# Reading an antibody interface, substitution by substitution

The starting design is an antibody Fv that lies across a mostly helical face of an ABM domain-containing protein from Bacillaceae.

Target sequence: MIQMIVQYEVKQNLLSQYHETIDIISSMLPDFEADMFSCSQSEERNIFIESFYVPTEAHYHALKKMRLSRNHSVFGILEDFVPGGLERIGFMAIKQKR

Starting design: VH: DVQLQESGPSLVKPSQTLSLTCSVTGDSVSRLDWSWIRKFPGNRLEYMGYVAIFGKIRYNPSLKSRISITRDTSKNQYYLDLNSVTTEDTATYYCANNGLVYWGQGTLVTVSA VL: DIVLTQSPATLSVTPGNSVSLSCRASQSVGSFVHWYQQKSHESPRLLIKAASFRESGIPSRFSGSGSGTDFTLSINSVETEDFGMYFCQQVYQKIPTFGGGTKLEIK

Backbone model:
Amino acid sequence: MIQMIVQYEVKQNLLSQYHETIDIISSMLPDFEADMFSCSQSEERNIFIESFYVPTEAHYHALKKMRLSRNHSVFGILEDFVPGGLERIGFMAIKQKR
Amino acid sequence: DVQLQESGPSLVKPSQTLSLTCSVTGDSVSRLDWSWIRKFPGNRLEYMGYVAIFGKIRYNPSLKSRISITRDTSKNQYYLDLNSVTTEDTATYYCANNGLVYWGQGTLVTVSA
Amino acid sequence: DIVLTQSPATLSVTPGNSVSLSCRASQSVGSFVHWYQQKSHESPRLLIKAASFRESGIPSRFSGSGSGTDFTLSINSVETEDFGMYFCQQVYQKIPTFGGGTKLEIK
């Protein structure tokens, strides 16, 4: 079980559209066997942190690759929301002790 | 980068099953989401369904239980089966990635007695 | 089921003039409408993502606007290469739906 963390800044003028986008992103995660989605915003800036769980490192790497693709119909939208584009998105995998 | 090509029969009789293959090159069929779309005479487009990266499948409700989408990772292919076809299923069938950026050339399938 | 209604069905225009194409959703889809161009005997081509964001490589004469239920694709100074079919698509639902299309033809 891997906790996947996805972190990025969102442009100030696009926060309303971002909130709609994150709702759709959360609804798609079951297609990737992801579960327990949450998203929080940092207090200082428009930095958003997604957290969810995937079964394996292979799931993590596949989702990371997909989140970096401007060609995905939903994930690619973040290219326009994130200052500097998708390559500025941070990813972390946290292995769960079991 | 990614190329898709549809293959299958161009003529199918009513009540039969329409079966198409999409061959993918330039990426693994197991690493992206893959879709089937069709264009009817008169230029109406219909999104038929997709298979997600880890095998989750979603179908257009209008196709109900007639549609099946499967994949074979060893051949780097995915498939469409549409059961109990009628002349109203005559269309150009496209395979595409879920973002609809990469499309096949399309294959015309005519359903006729 | 979300229905997208495009109007007009056919739009005749002299090259150099500007046009607007309408897409109306049967219920709110936020900003989650994509626009596609399809020329004769070609596969569809993505133009606009999420109502207003031009896809890479799309000329600046194409622009999109709208949210909720009413969406517009604008083409400023139509060129001869722009003639063909234009489709809107909602990506709000897991199974997207397309509008019926607008044919852009030379006047």

Numbering runs sequentially along each chain. Antibody residues are always marked heavy or light, and all others belong to the target.

CDR-H2 surrounds Asp31 and lays heavy Ile53 and heavy Phe54 against Phe32 and its neighbours, while CDR-H3 reaches Asn71. Light Phe32 covers Glu20, Thr21, Ile24 and Ile77, light Phe53 rests on Leu14, Asp80 and Phe81, and light Lys49 pairs with Asp80.

Nothing here is measured in a lab: the structures are computed, and each effect is judged from a prediction of the interface. Every variant is compared with the template, the best design up to that point.

## Heavy Arg58His/light Gly30Lys

Are these substitutions a good idea or a bad one? A good idea: predicted affinity rises. In CDR-H2, heavy His58 replaces a salt bridge to Asp31 with a hydrogen bond and packing, and light Lys94 picks up a salt bridge there. In CDR-L1, light Lys30 lies against Glu20, which glycine scarcely reached. Either substitution could be responsible, and both enter the template.

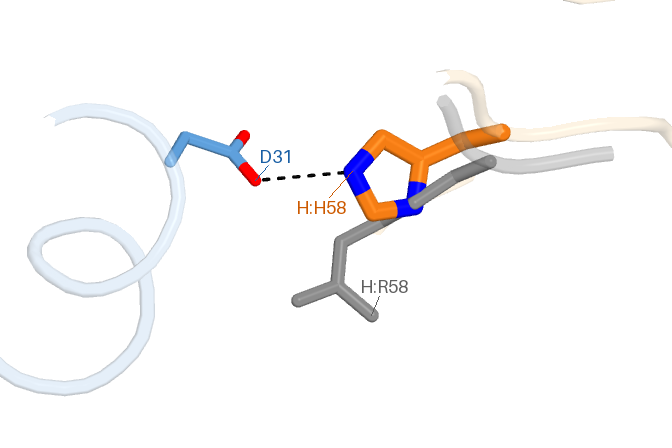
Heavy Arg58His beside Asp31, with the old side chain gray, the new one orange and the target blue. Each close-up shows one of several predicted models, with close polar atoms joined by dashes; a bond that most other predictions lack is treated as absent in the text.

## Heavy Asp27Gln/light Lys30Ala

Is this pair an upgrade? No, it is a sideways move in predicted binding. CDR-H1 loses its salt bridge from heavy Asp27 to Lys65, and light Ala30 still contacts Glu20. Neither charge appears essential, though opposing effects could cancel. The template stays.

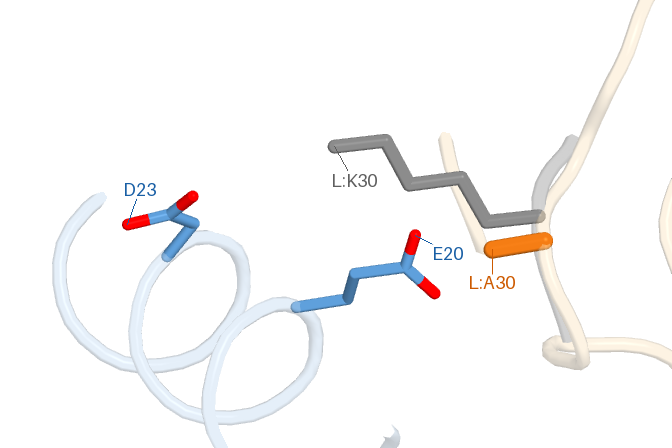
Light Lys30Ala with Glu20 and Asp23.

## Light Ser31Asn/Phe53His/Lys94Gln

Does this variant improve binding? No, the prediction is a regression. Light Asn31 hydrogen-bonds to Gln17 instead of Glu20. In CDR-L2, light His53 bonds to Asp80 but gives up Leu14 and Phe81, while in CDR-L3, light Gln94 cannot form the salt bridge to Asp31. Light Lys49 also loses Asp80. The new hydrogen bonds probably fail to repay the lost hydrophobic cover and charge pairs.

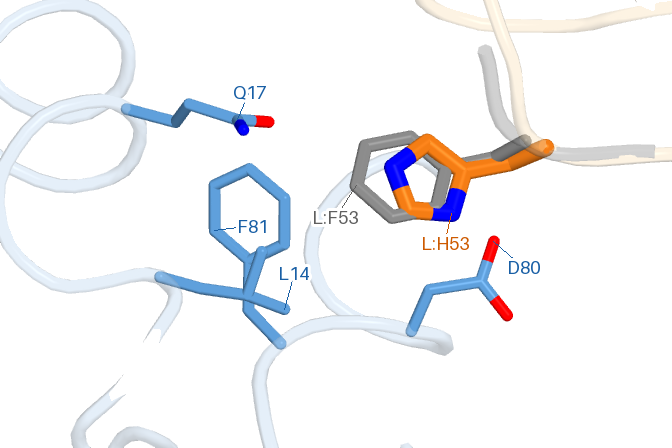
Light Phe53His with Leu14, Gln17, Asp80 and Phe81.

## Heavy Arg31Ser/His58Arg/light Lys30Gly

Good idea or bad? Bad, as predicted binding drops. Heavy Ser31 in CDR-H1 turns a like-charge encounter with Lys65 into a hydrogen bond, which sounds helpful. But the other substitutions undo the earlier pair: heavy Arg58 reclaims Asp31, light Lys94 loses it, and light Gly30 hardly meets Glu20. That reversal plausibly explains the drop, leaving the serine's own effect unknown.

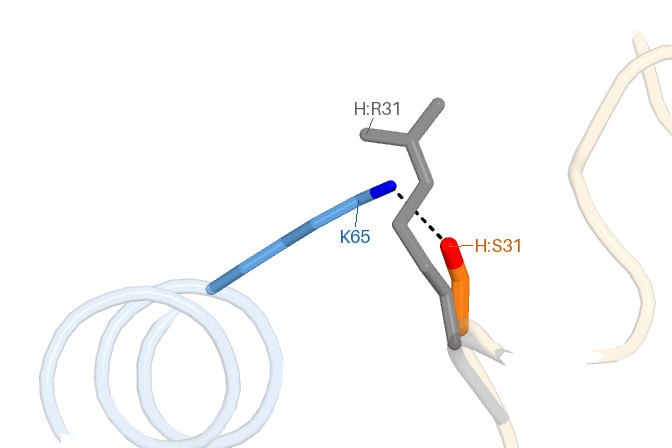
Heavy Arg31Ser beside Lys65.

## Heavy Val101Thr/light Tyr92Trp

Is this an upgrade on the template? No, computed binding stays about level. Heavy Thr101 in CDR-H3 adds a hydrogen bond to Asn71 while keeping valine's packing. Light Trp92 in CDR-L3 rests on Ile24 as tyrosine did, so the larger ring finds no new partner. Neither is kept.

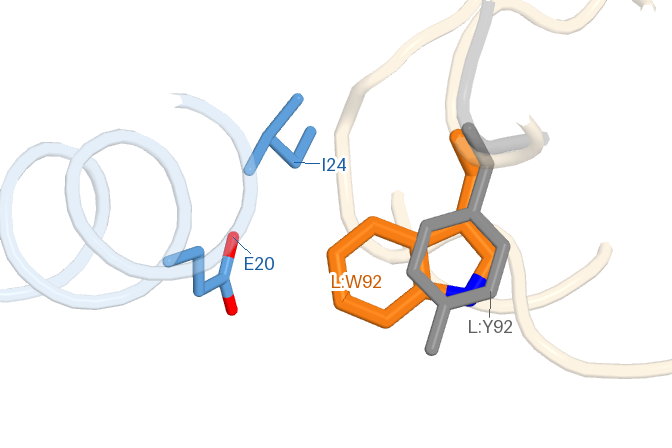
Light Tyr92Trp with Glu20 and Ile24.

## Heavy Val101Thr/light Lys30Arg/Ser56Leu

Do these three bring an improvement? No, predicted binding is neither better nor worse. Heavy Thr101 again bonds to Asn71, light Arg30 adds a salt bridge to Asp23, and light Leu56 in CDR-L2 settles against Arg70. Light Glu55 also pairs with Arg70, while heavy Asp27 loses Lys65. Extra contacts need not mean a better interface, and the template stands.

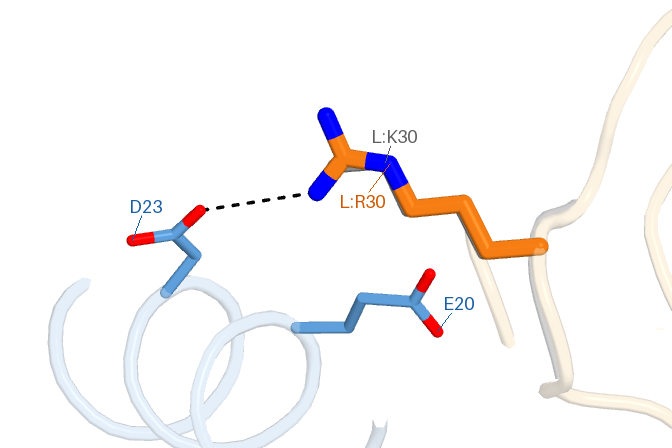
Light Lys30Arg with Glu20 and Asp23.

## Light Ser31Thr/Ala50Asp/Lys94Arg

Is this set a good idea? Yes, modelled affinity rises. Light Arg94 keeps the salt bridge to Asp31 and adds a hydrogen bond to the Ser27 backbone, as its broad guanidinium group allows. Light Thr31 leans on Gln17 instead of bonding to Glu20. Light Asp50 in CDR-L2 touches Ile77 as alanine did, an unlikely partner for a charge. The arginine offers the clearest rationale, but its effect is not isolated. All three join the template.

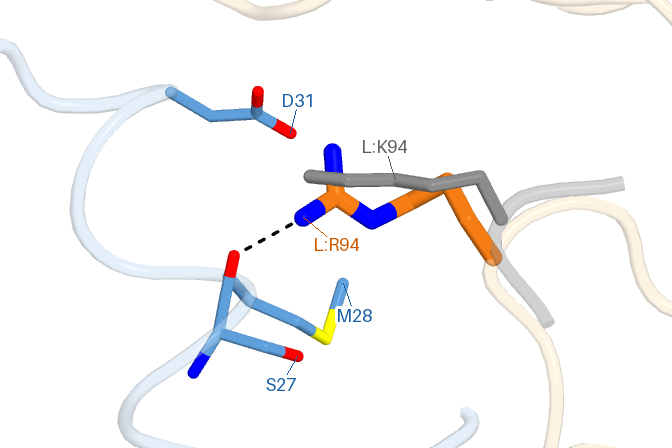
Light Lys94Arg with Ser27, Met28 and Asp31.

## Heavy Leu32Trp/Ile53Glu

Upgrade or downgrade? A predicted downgrade, and the antibody sits differently. In CDR-H1, heavy Leu32 lay against Met66, whereas tryptophan finds no lasting partner. Heavy Glu53 leaves the Phe32 and Met66 patch for Lys11 and the Gly84 backbone. A carboxylate is costly to bury against nonpolar side chains, which may drive the move, though the bulky tryptophan could contribute.

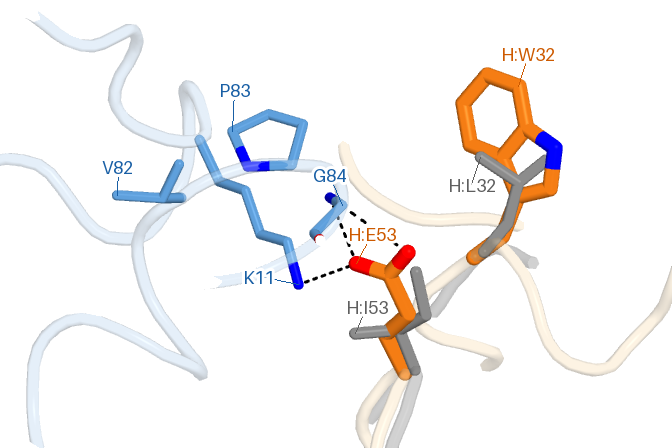
Heavy Ile53Glu and heavy Leu32Trp with Lys11, Val82, Pro83 and Gly84, the old binder overlaid on the new pose.

## Heavy Tyr50Asp/Gly99Arg/light Arg94Phe

Does this variant improve on the template? No, it is a large predicted regression, with no reliable pose to inspect. Heavy Tyr50 in CDR-H2 and light Arg94 both held Asp31; aspartate could repel it, and phenylalanine cannot pair with it. Heavy Gly99 in CDR-H3 sat near Asn71, His72 and Ser73, where arginine may not fit. Any of these could matter.

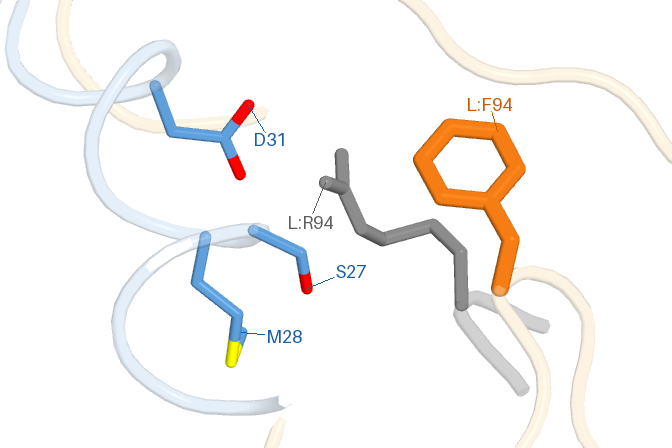
Light Arg94Phe with Ser27, Met28 and Asp31, the variant overlaid on the template's pose.

## Heavy Phe54Trp/Asn98Lys/light Asp50Ser

What about these, good idea or bad? Bad: predicted binding falls sharply, and no placement is trustworthy. Heavy Phe54 nestled among Phe32, Glu33, His59 and Ala62, a site that tryptophan may overfill. Heavy Lys98 brings a long, charged side chain to a CDR-H3 position that only grazed Ser73, and light Ser50 alters the contact with Ile77. The cause remains unresolved.

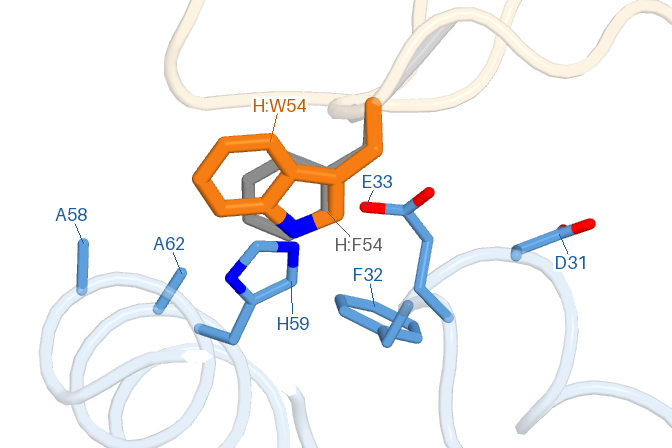
Heavy Phe54Trp with Asp31, Phe32, Glu33, Ala58, His59 and Ala62.

## Heavy Lys56His/light Val91Ile

Is this pair an upgrade? Yes, predicted binding strengthens. In CDR-H2, heavy Lys56 only brushed Pro30 and Asp31, whereas the histidine ring lies against Asp31 and Glu33. In CDR-L3, light Ile91 remains loosely near Ile24, Ser73 and Val74 and now just reaches Ile77. A closer fit at either site may explain the gain, and both are carried forward.

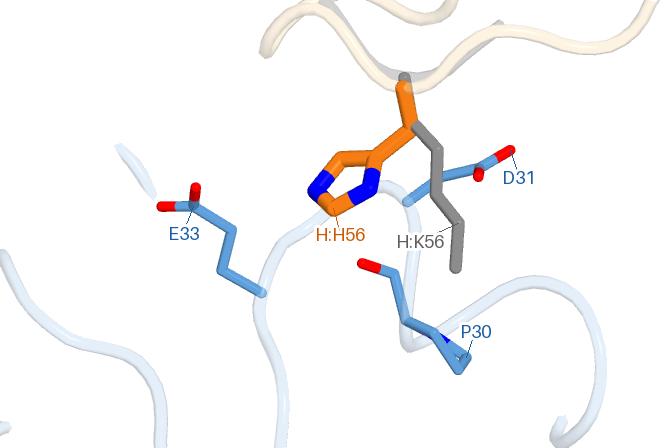
Heavy Lys56His with Pro30, Asp31 and Glu33.

## Heavy Asn98Arg/light Asp50Ala

Does binding improve here? No, it is predicted to regress. Where asparagine skimmed His72, heavy Arg98 reaches Met28 and forms a salt bridge with Asp31. Light Ala50 keeps the Ile77 contact. These contacts do not explain the loss. Both variants with a long cation at heavy 98 fare poorly, but both also remove light Asp50, so the two effects cannot be separated.

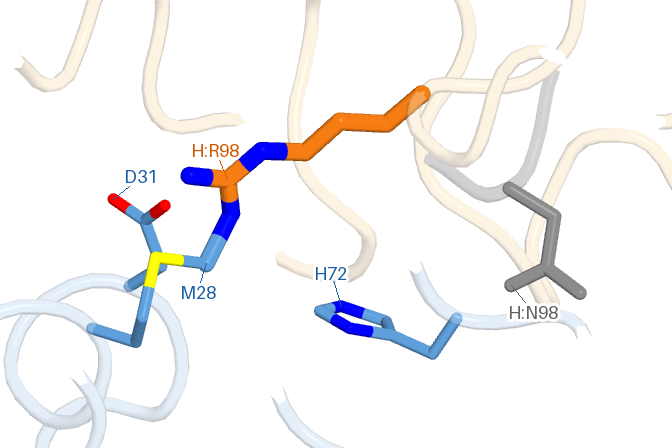
Heavy Asn98Arg with Met28, Asp31 and His72, the old binder overlaid on the new pose.

## Heavy Leu32Ile/Ala52Ser/Phe54Asn

Are these three a good idea? No, expected binding drops steeply, and the complex has no dependable pose. Heavy Leu32 was only marginally touching Met66. In CDR-H2, heavy Ser52 adds a hydroxyl where alanine met Asp31, and heavy Asn54 removes the ring covering Phe32, His59 and Ala62. Losing that ring is the likeliest cause, though it is not tested alone.

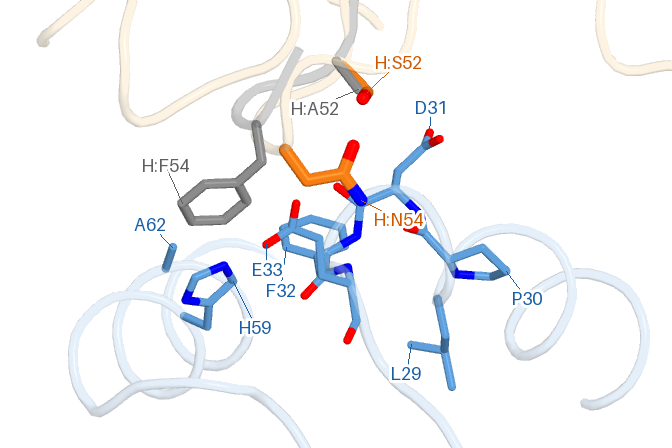
Heavy Phe54Asn and heavy Ala52Ser with Leu29 through Glu33, His59 and Ala62, the variant overlaid on the template's pose.

## Heavy Ala52Asn/light Phe53Lys/Glu55His

Is this variant an upgrade? No, it is a large predicted downgrade. Heavy Asn52 bonds to the Asp31 backbone, but heavy Tyr50 loses its bond to that residue and heavy His56 its packing, suggesting crowding. Light Lys53 keeps Asp80 and Phe81 and bonds to Gln17, yet abandons Leu14, as histidine did. Light His55 in CDR-L2 stays at the fringe of Asn71.

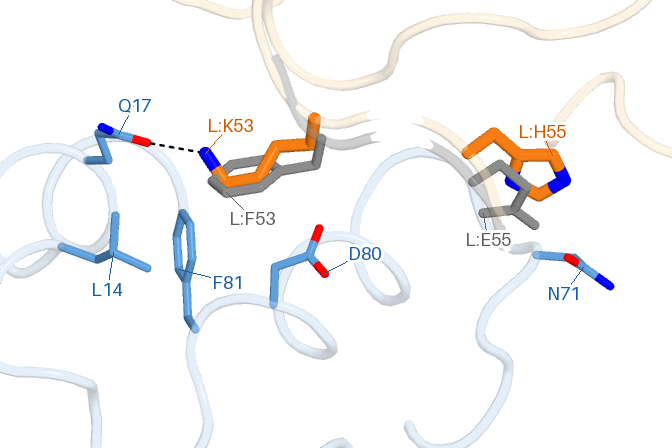
Light Phe53Lys and light Glu55His with Leu14, Gln17, Asn71, Asp80 and Phe81.

## Heavy Asp33Leu/light Glu55Asp

Do these substitutions improve binding? No, the prediction is another regression. Heavy position 33 in CDR-H1 swaps a faint contact with Met66 for one with His72, and the shorter light Asp55 falls out of reach of Asn71. Heavy His58 stops packing against Asp31, although hydrogen bonds appear elsewhere. These shifts give no clear explanation, and the template is retained.

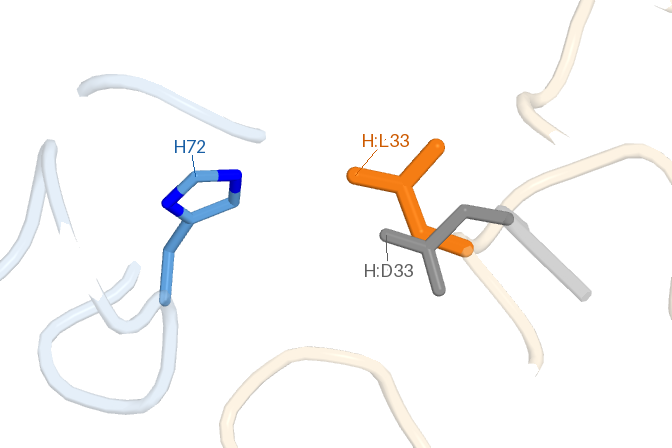
Heavy Asp33Leu beside His72.

## What the target asks of a binder

The best design combines heavy Lys56His/Arg58His with light Gly30Lys/Ser31Thr/Ala50Asp/Val91Ile/Lys94Arg. It is predicted to bind far better than the starting design, with moderate confidence in the modelled interface.

Final design: VH: DVQLQESGPSLVKPSQTLSLTCSVTGDSVSRLDWSWIRKFPGNRLEYMGYVAIFGHIHYNPSLKSRISITRDTSKNQYYLDLNSVTTEDTATYYCANNGLVYWGQGTLVTVSA VL: DIVLTQSPATLSVTPGNSVSLSCRASQSVKTFVHWYQQKSHESPRLLIKDASFRESGIPSRFSGSGSGTDFTLSINSVETEDFGMYFCQQIYQRIPTFGGGTKLEIK

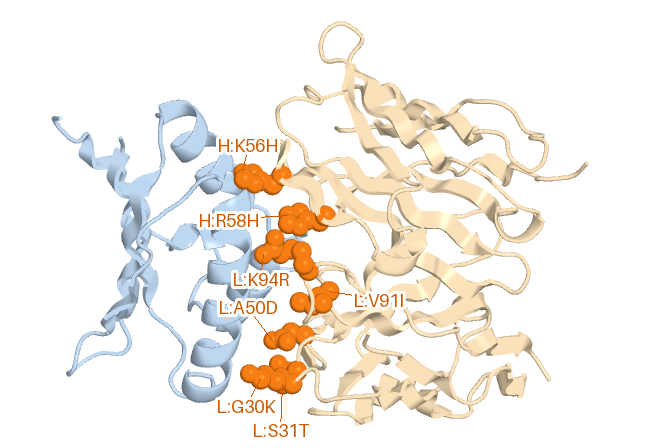
The whole final complex, with the target pale blue, the binder pale orange and side chains that differ from the start shown as orange spheres.

The predictions favor surrounding Asp31 with complementary partners: a hydrogen bond from heavy Tyr50, a small heavy Ala52, histidines at heavy 56 and 58, and a cation at light 94, preferably an arginine that also reaches Ser27.

They also favor nonpolar cover, with heavy Ile53 and heavy Phe54 at Phe32, light Phe32 over Ile24 and Ile77, and light Phe53 on Leu14 and Phe81. Light Lys49 supplies a countercharge for Asp80. Light 30 appears tolerant, with alanine, lysine and arginine all meeting Glu20.

Because the substitutions come in groups, the warnings are inferences. The predictions argue against polar replacements at heavy 53, heavy 54 and light 53, extra bulk at heavy 52 or 54, long cations at heavy 98, and trading away Asp31's existing partners for new contacts elsewhere.